Mutating an antibody Fv against a DUF86 domain-containing protein

The target, a DUF86 domain-containing protein from Cruoricaptor ignavus: MKPEDEARLQHILDSADKILEIYSEVDFRKFSEDWRSQDLMIRHFEIIGEAAKHLSEELRNEYDDVEWRAVMGMRNLLIHQYFEVDVATVWNTVSWDLKPFKQKIEGILAKENKA

The starting antibody Fv: VH: EVQLQQSGADLVKPGASVKLSCTASGFSDIIPIFHWVKQRPEQGLEWIGRIYPEQDYTKYDPKFQGKATITTDTSSNTAYLQLSSLTSEDTAVYYCASGNSFFSPPFQYWGQGTSVTVSS VL: DIQMTQSPASLSASVGETVTITCRASGNIYDNLAWYQQKQGKSPQLLVYSADNLLDGVPSRFSGSGSGTQYSLKINSLQPEDFGSYYCQHLYRARVTFGGGTKLEIK

The predicted pose of the binder on its target:
Amino acid sequence: MKPEDEARLQHILDSADKILEIYSEVDFRKFSEDWRSQDLMIRHFEIIGEAAKHLSEELRNEYDDVEWRAVMGMRNLLIHQYFEVDVATVWNTVSWDLKPFKQKIEGILAKENKA
Amino acid sequence: EVQLQQSGADLVKPGASVKLSCTASGFSDIIPIFHWVKQRPEQGLEWIGRIYPEQDYTKYDPKFQGKATITTDTSSNTAYLQLSSLTSEDTAVYYCASGNSFFSPPFQYWGQGTSVTVSS
Amino acid sequence: DIQMTQSPASLSASVGETVTITCRASGNIYDNLAWYQQKQGKSPQLLVYSADNLLDGVPSRFSGSGSGTQYSLKINSLQPEDFGSYYCQHLYRARVTFGGGTKLEIK
Repeated sequence: MKPEDEARLQHILDSADKILEIYSEVDFRKFSEDWRSQDLMIRHFEIIGEAAKHLSEELRNEYDDVEWRAVMGMRNLLIHQYFEVDVATVWNTVSWDLKPFKQKIEGILAKENKA
Repeated sequence: EVQLQQSGADLVKPGASVKLSCTASGFSDIIPIFHWVKQRPEQGLEWIGRIYPEQDYTKYDPKFQGKATITTDTSSNTAYLQLSSLTSEDTAVYYCASGNSFFSPPFQYWGQGTSVTVSS
Repeated sequence: DIQMTQSPASLSASVGETVTITCRASGNIYDNLAWYQQKQGKSPQLLVYSADNLLDGVPSRFSGSGSGTQYSLKINSLQPEDFGSYYCQHLYRARVTFGGGTKLEIK
């Protein structure tokens, strides 16, 4: 595995862990009322999307069970503030998608380190 | 497999109300987000609104404020669309749809549609 | 609110032709655009999401493109099963708006 890809996968995991930390410290009601928690969670989703864009095509093609195109497009979904932020969708993405995604990234690192 | 099963067709009179249902199955360990979409005969698709059952949170297109009420029964994974004060303009096929997270395709799953006919 | 203008409203084409349907937004939607196919008497079916992501199981003759305010769905080498109606959809954060639709008819 290229050192650049390994570093970016680790950045993805670090940001995923920060999102999960916020998720564990508040419930949805508190999250919906707290712009700081919202901004932090959104920022880390953007970091994940940006890091995924800079992974090599070879890595993304080898591990195609990850929805890389959706993940890479996430920055565009979140970066612009012309419309009201849908905090319920942000929150539900953590519970629906982020945990399985993190497990897939951990699996990539584990498999590549054994080779 | 994921499925959205809708209630059967209705023939109703003007001024009455109707309540349509959409039951989700195959969503492992999650309670899905439901959307409702209207399609009048020979016309396009109109988004009515959505419900987030876990948050008990609903959003409507302003056009349907006061006409539509979306509710849910989380124990049965069922969403409902109630339409009030029916007129001929409410004659349409009504679809439910699901799929609305940042990591998944939007509106990936659709119900079969429920035909509502408002006749005088 | 972002308005979606879909064109053409109807299109006649022969099997084997390549067609392009366009959708214009009144403001930047940052690739938050989906394309749907609806055959007569059936539910809509998702083809493309996030402007250019083809849903698994959709034939590769379909492709989405565009950015900013201008988006396109291209269908290469039309097949008999491709005739029907097509809709674009803006799904940006809390807003959902469908385009007016394009009816694709056999020539």

The site is largely helical. It offers hydrophobic side chains such as F45, M74, L77 and W96, along with charged ones such as R69, E84, D86 and D97. Binder residues are marked HC (heavy chain) or LC (light chain) and numbered sequentially along each chain; unmarked residues are the target's. Every structure and effect here comes from computation, with nothing measured by experiment. Each trial is compared with the parent sequence, meaning the best design so far.

1. Q: HC Y52, in CDR-H2, hydrogen-bonds to D86 and T89 and rests against A88 and T89. How would you classify the effect of HC Y52D on affinity: enhancing, neutral or detrimental? A: Strongly detrimental, by prediction. The variant cannot be placed reliably on the target, so its contacts are unknown. Removing the ring and bringing a negative charge near D86 are both plausible causes.

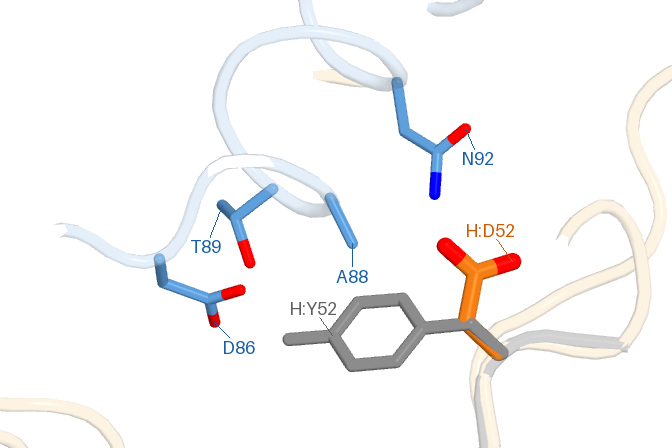
HC Y52D overlaid on the parent's pose near D86, A88, T89 and N92, with the old side chain gray, the new one orange and target residues blue. Only one of the repeated predictions is pictured each time, with dashes for its possible hydrogen bonds; the text goes by what most predictions agree on, which may be fewer bonds.

2. Q: LC D52, in CDR-L2, forms a salt bridge with R69. Is binding impaired by LC D52E? A: No, it is predicted to be preserved. The longer glutamate makes no lasting contact with the target, which suggests that this bridge contributes little. The parent sequence stays.

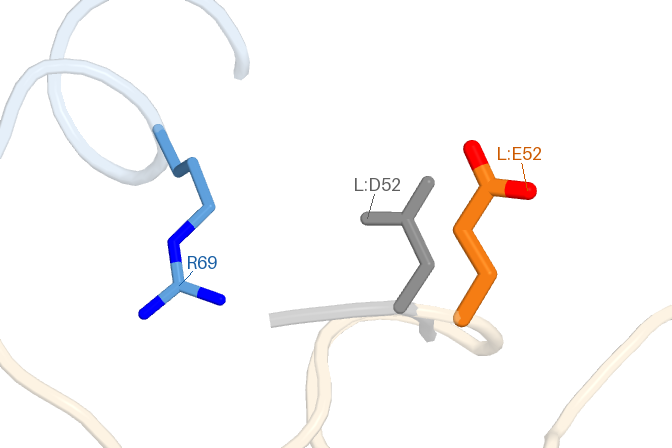
LC D52E beside target R69.

3. Q: Suppose the HC tyrosine that meets D86, A88 and T89 becomes an uncharged amide. Is HC Y52N worth making? A: Probably not; binding is predicted to fall, though less than with aspartate. Again no trustworthy binding arrangement emerges. Since asparagine is neutral, charge repulsion is unlikely to be the whole story, and the missing ring probably matters too.

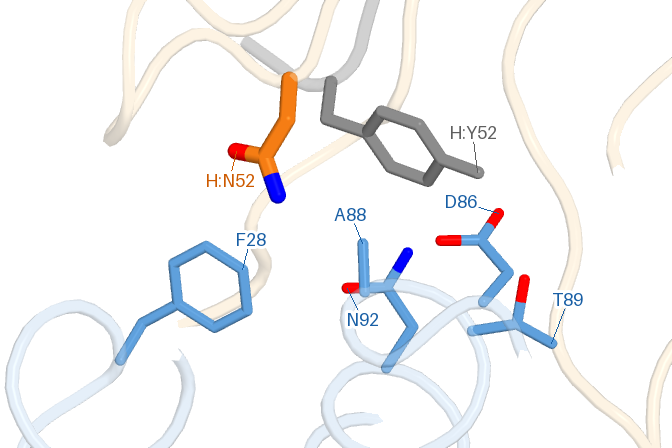
HC Y52N with target F28, D86, A88, T89 and N92.

4. Q: HC Y52 lies against D86, A88 and T89, while LC N53, in CDR-L2, touches and hydrogen-bonds to R69. Does HC Y52E/LC N53P strengthen the binder's hold? A: No, predicted binding gets much weaker, and the placement is too uncertain to read contacts from. Another acid near D86 could be responsible, but proline also restricts the LC loop and cannot replace the amide's hydrogen bond. The effects cannot be separated.

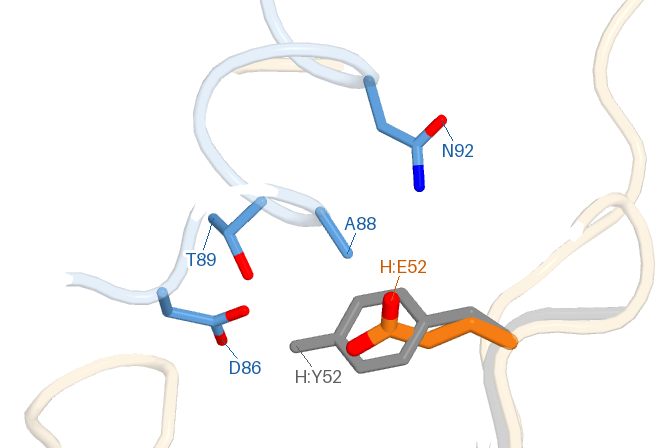
HC Y52E overlaid on the parent's pose near D86, A88, T89 and N92.

5. Q: HC F103, in CDR-H3, sits among F45, V71, M74, T93, D97 and F101, and LC A94, in CDR-L3, touches D86. Is HC F103M/LC A94G enhancing, neutral or detrimental? A: Neutral, as computed. Methionine keeps most of the ring's neighbors, trading V71 for L98, while glycine only grazes E84. A flexible hydrophobic chain seems able to serve in this pocket, although opposing effects of the two mutations could cancel. Neither is kept.

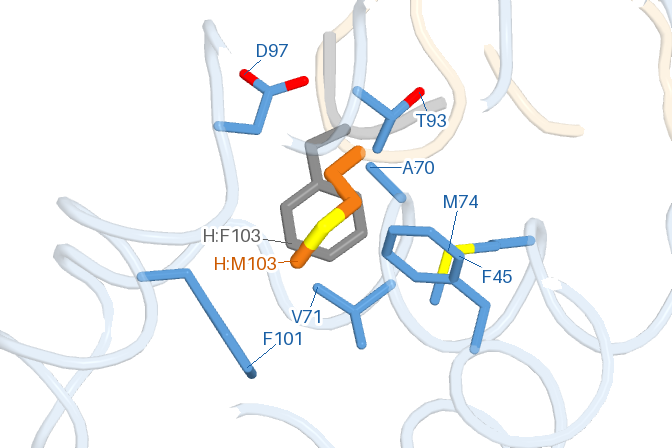
HC F103M among target F45, A70, V71, M74, T93, D97 and F101.

6. Q: Consider a larger ring in the same pocket, where HC F103 meets F45, V71, M74 and their neighbors. Does HC F103W impair binding? A: Not at all; predicted binding is enhanced. Tryptophan retains the old partners, reaches I48, A70 and L98, and hydrogen-bonds to D97 through a backbone atom. Some contacts elsewhere come and go, but fuller occupation of a mostly hydrophobic pocket is the likely benefit. This variant becomes the parent sequence.

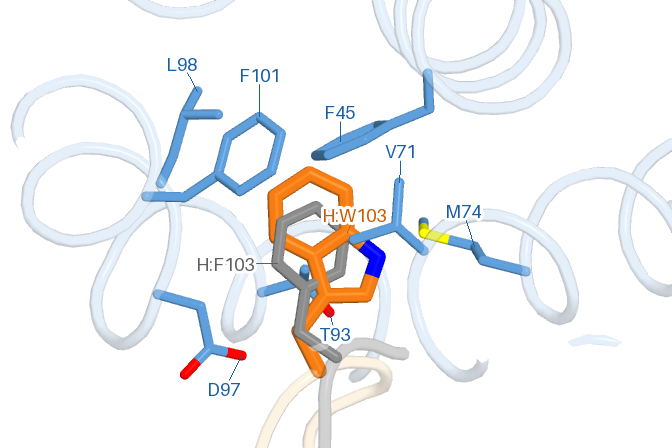
HC F103W among target F45, V71, M74, T93, D97, L98 and F101.

7. Q: LC S50, in CDR-L2, only brushes R69 and A70. Would LC S50Y be worthwhile? A: Probably, yes. A large gain in binding is predicted. Tyrosine lies against R69, A70, G73 and L77, and a backbone hydrogen bond forms with R69. Small residues such as A70 and G73 leave a helix surface open, and the ring probably covers an area that serine cannot reach. The mutation joins the parent sequence.

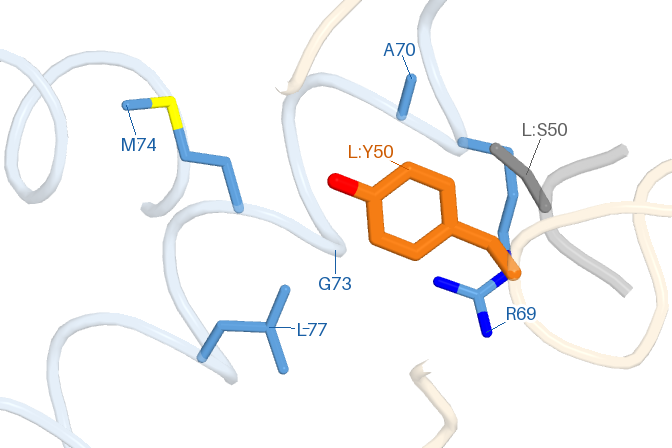
LC S50Y with target R69, A70, G73, M74 and L77.

8. Q: HC G99, in CDR-H3, has no consistent contact with the target. Does HC G99P tighten the interaction? A: No, modelled binding gets weaker. Proline makes no consistent contact either, but the binder settles differently. HC S101 loses T93 and its hydrogen bond to D97, while HC F102 leaves M74 and picks up N92 and W96. Proline's constrained backbone probably disturbs how the loop presents these residues.

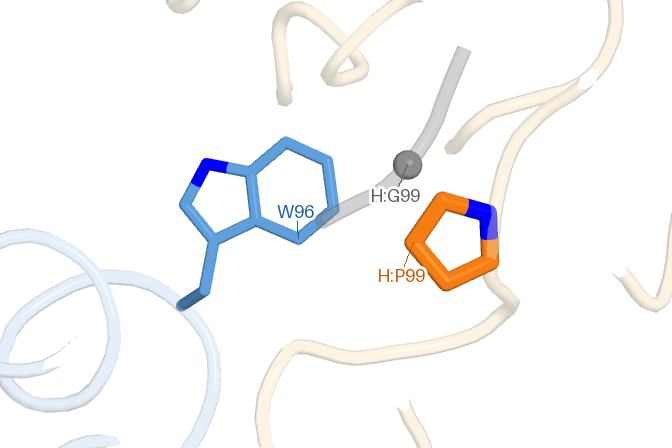
HC G99P near target W96.

9. Q: HC G99 stays clear of the target, whereas HC F102, also in CDR-H3, contacts M74, L77, V85, T89 and V90 and has a backbone hydrogen bond with T93. Which class fits HC G99I/F102T: enhancing, neutral or detrimental? A: Detrimental, with a large predicted loss. Isoleucine finds no regular partner. Threonine hydrogen-bonds to T93 and, through backbone, to D97, but abandons the hydrophobic patch. Those polar bonds are probably a poor exchange for the ring, although replacing the glycine may also strain the loop.

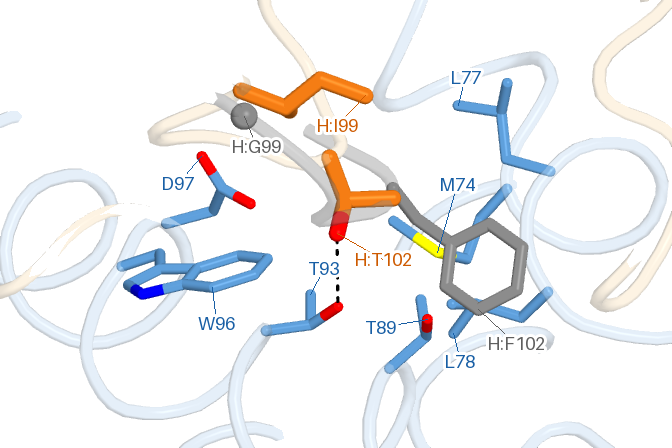
HC G99I/F102T with target M74, L77, L78, T89, T93, W96 and D97.

10. Q: HC Y52 hydrogen-bonds to D86 and T89 and touches A88, and HC F102 covers the patch around M74 and L77. Does binding suffer with HC Y52N/F102M? A: Yes, it is predicted to be impaired. Asparagine retains only A88. Methionine keeps M74, L77, T89 and the backbone bond with T93, adding L78 but losing V85 and V90. HC Y52N alone is unfavorable in trial 3, so it could account for the decline without any harm from methionine.

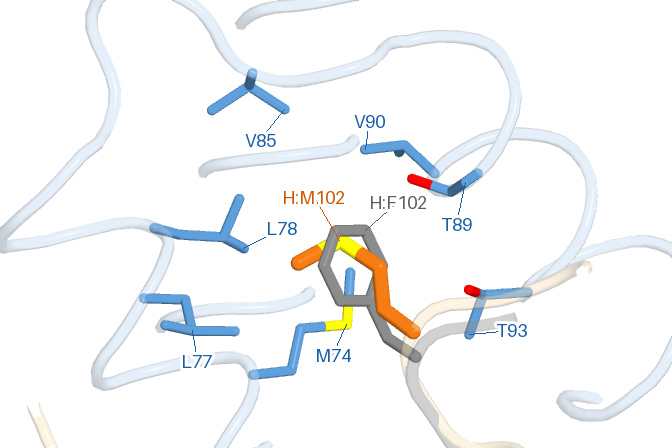
HC F102M among target M74, L77, L78, V85, T89, V90 and T93.

11. Q: HC S101, in CDR-H3, touches T93 and hydrogen-bonds to D97, while LC R93, in CDR-L3, forms a salt bridge with E84. Is HC S101Y/LC R93Q worth trying? A: Probably not; binding is predicted to fall sharply. Tyrosine touches T89 and glutamine touches Q81, with both original polar interactions gone. HC F102 also loses its backbone bond with T93. Crowding in CDR-H3 and removal of the positive charge are both reasonable explanations, and neither is tested alone.

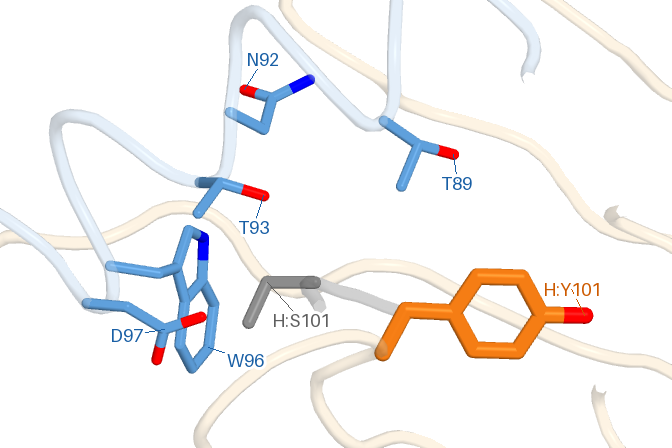
HC S101Y with target T89, N92, T93, W96 and D97.

12. Q: HC F102 rests on M74, L77, V85, T89 and V90. Does adding a hydroxyl, through HC F102Y, strengthen binding? A: No, predicted binding stays roughly where it is. Tyrosine keeps these partners except V85, along with the backbone bond to T93. The shared ring apparently does the work, and the hydroxyl gains no hydrogen bond to the target. Phenylalanine stays.

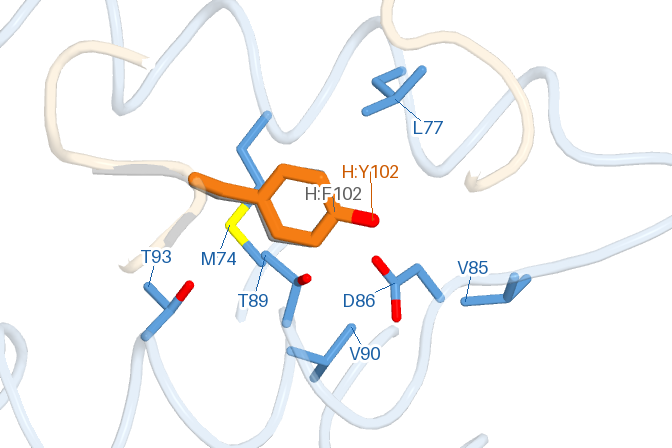
HC F102Y among target M74, L77, V85, D86, T89, V90 and T93.

13. Q: LC N32, in CDR-L1, touches L77, and LC Y92, in CDR-L3, just skims T89. Would you call LC N32A/Y92W enhancing, neutral or detrimental? A: Enhancing, according to the prediction. Alanine still touches L77, and tryptophan settles against both L77 and T89. Less polar surroundings should suit the leucine, and the smaller residue may make room for the larger ring. The credit belongs to the pair, and both enter the parent sequence.

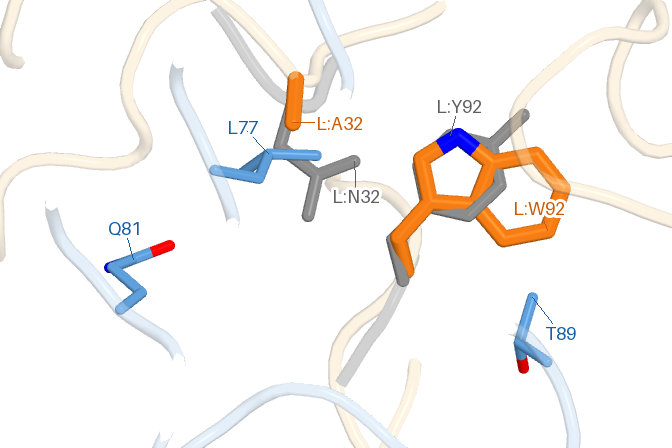
LC N32A/Y92W with target L77, Q81 and T89.

14. Q: HC I31, in CDR-H1, makes only glancing contact with W96. Is binding hurt by HC I31F? A: No, it is expected to be preserved. Phenylalanine is just as marginal a neighbor of W96, so the added ring seems poorly placed to cover more of the target. The mutation is set aside.

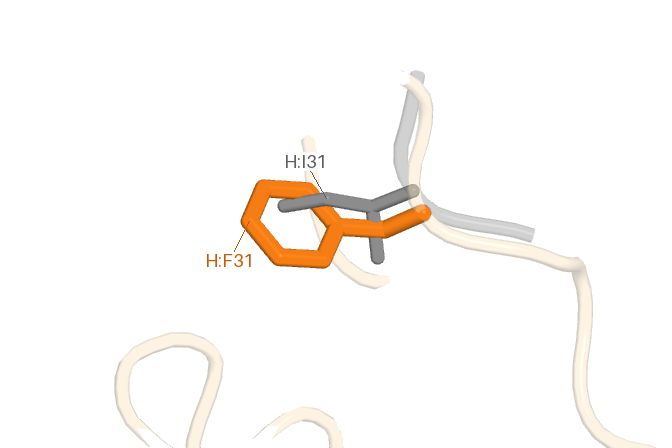
HC I31F, with no target residue close enough to be drawn.

15. Q: HC Q55, in CDR-H2, leans on F28 and W91. Is there anything to gain from HC Q55E? A: Not for binding; no real change is expected. Glutamate has nearly the same shape and touches the same rings, which suggests that the contact depends little on the charge at the tip. Glutamine stays.

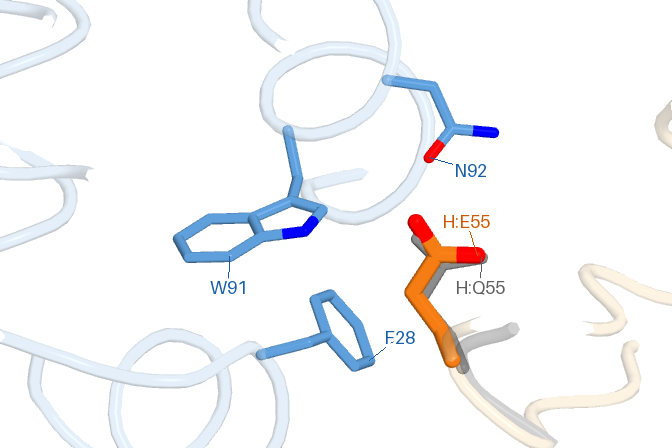
HC Q55E with target F28, W91 and N92.

16. Q: HC Y52 hydrogen-bonds to D86 and T89 and rests on D86 and A88. LC Y50 covers R69, A70 and G73, with a backbone bond to R69. Does HC Y52L/LC Y50S improve the grip? A: No, computed binding becomes far weaker. Leucine keeps only A88, and serine has no dependable target contact. Undoing the large predicted gain of trial 7 could explain much of this, so leucine's own cost remains uncertain.

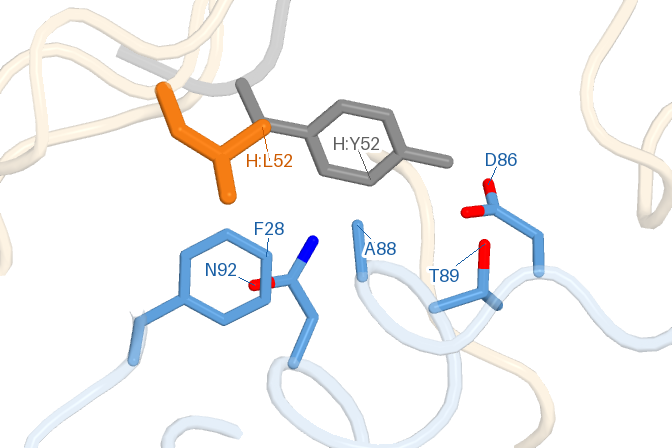
HC Y52L with target F28, D86, A88, T89 and N92.

17. Q: Suppose HC Y52, with its hydrogen bonds to D86 and T89 and its contact with A88, gives way to another aromatic residue. Is HC Y52W enhancing, neutral or detrimental? A: Neutral, by prediction. Tryptophan touches A88 but loses the hydrogen bonds, while HC Y57 gains contact with F28. Set beside the losses with aspartate and asparagine, this suggests that aromatic bulk matters more here than those particular bonds. The parent sequence keeps tyrosine.

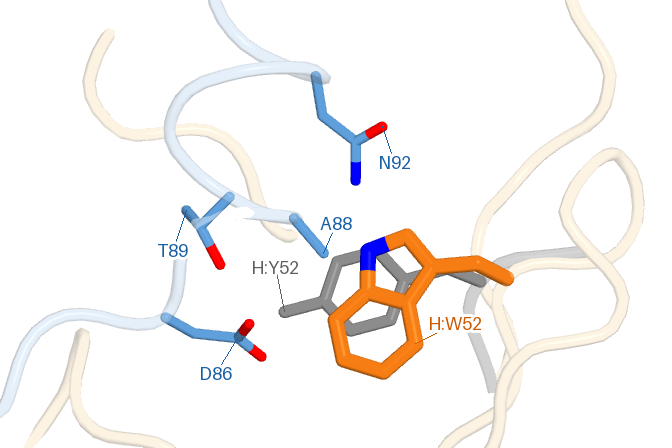
HC Y52W with target D86, A88, T89 and N92.

The best design overall is the one from trial 13, carrying HC F103W and LC N32A/S50Y/Y92W. It is predicted to bind far better than the starting Fv, and its interface is modelled with confidence.

Its sequence: VH: EVQLQQSGADLVKPGASVKLSCTASGFSDIIPIFHWVKQRPEQGLEWIGRIYPEQDYTKYDPKFQGKATITTDTSSNTAYLQLSSLTSEDTAVYYCASGNSFWSPPFQYWGQGTSVTVSS VL: DIQMTQSPASLSASVGETVTITCRASGNIYDALAWYQQKQGKSPQLLVYYADNLLDGVPSRFSGSGSGTQYSLKINSLQPEDFGSYYCQHLWRARVTFGGGTKLEIK

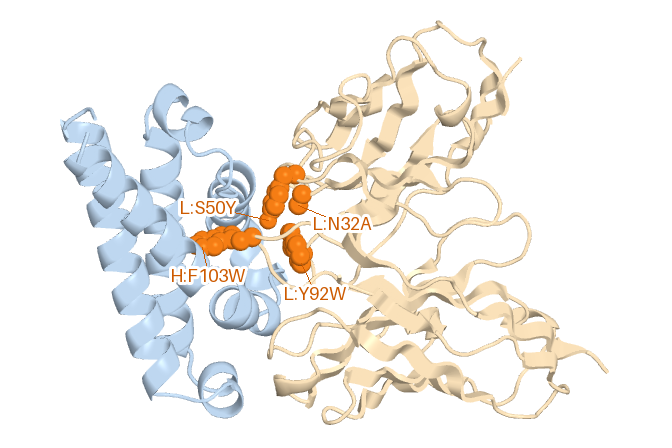
The whole final complex, with the target pale blue, the binder pale orange and the side chains that differ from the start shown as orange spheres.

What does this target want from a binder? The predictions chiefly favor aromatic side chains placed where there is surface to cover. They favor tryptophan at HC 103, in the pocket lined by F45, I48, V71, M74, L98 and F101, and tyrosine at LC 50, across R69, A70 and G73. Phenylalanine or tyrosine suits HC 102, over M74, L77 and V90, and tyrosine or tryptophan suits HC 52, beside A88. Around L77, alanine at LC 32 and tryptophan at LC 92 are favored together.

Polar contacts surround this core. HC S101 with D97 and LC R93 with E84 are best retained, although the evidence concerns their joint replacement. The salt bridge from HC R50 to D86 and the CDR-H1 contacts with W96 also feature in the final model, but their importance is untested. The substitutions tried at HC 31, HC 55 and LC 52 make little predicted difference.

The predictions argue against acidic or small polar residues at HC 52 and against proline in place of HC G99. Less certainly, they disfavor exchanging the HC 102 ring for a small polar side chain or putting a bulky one at HC 101.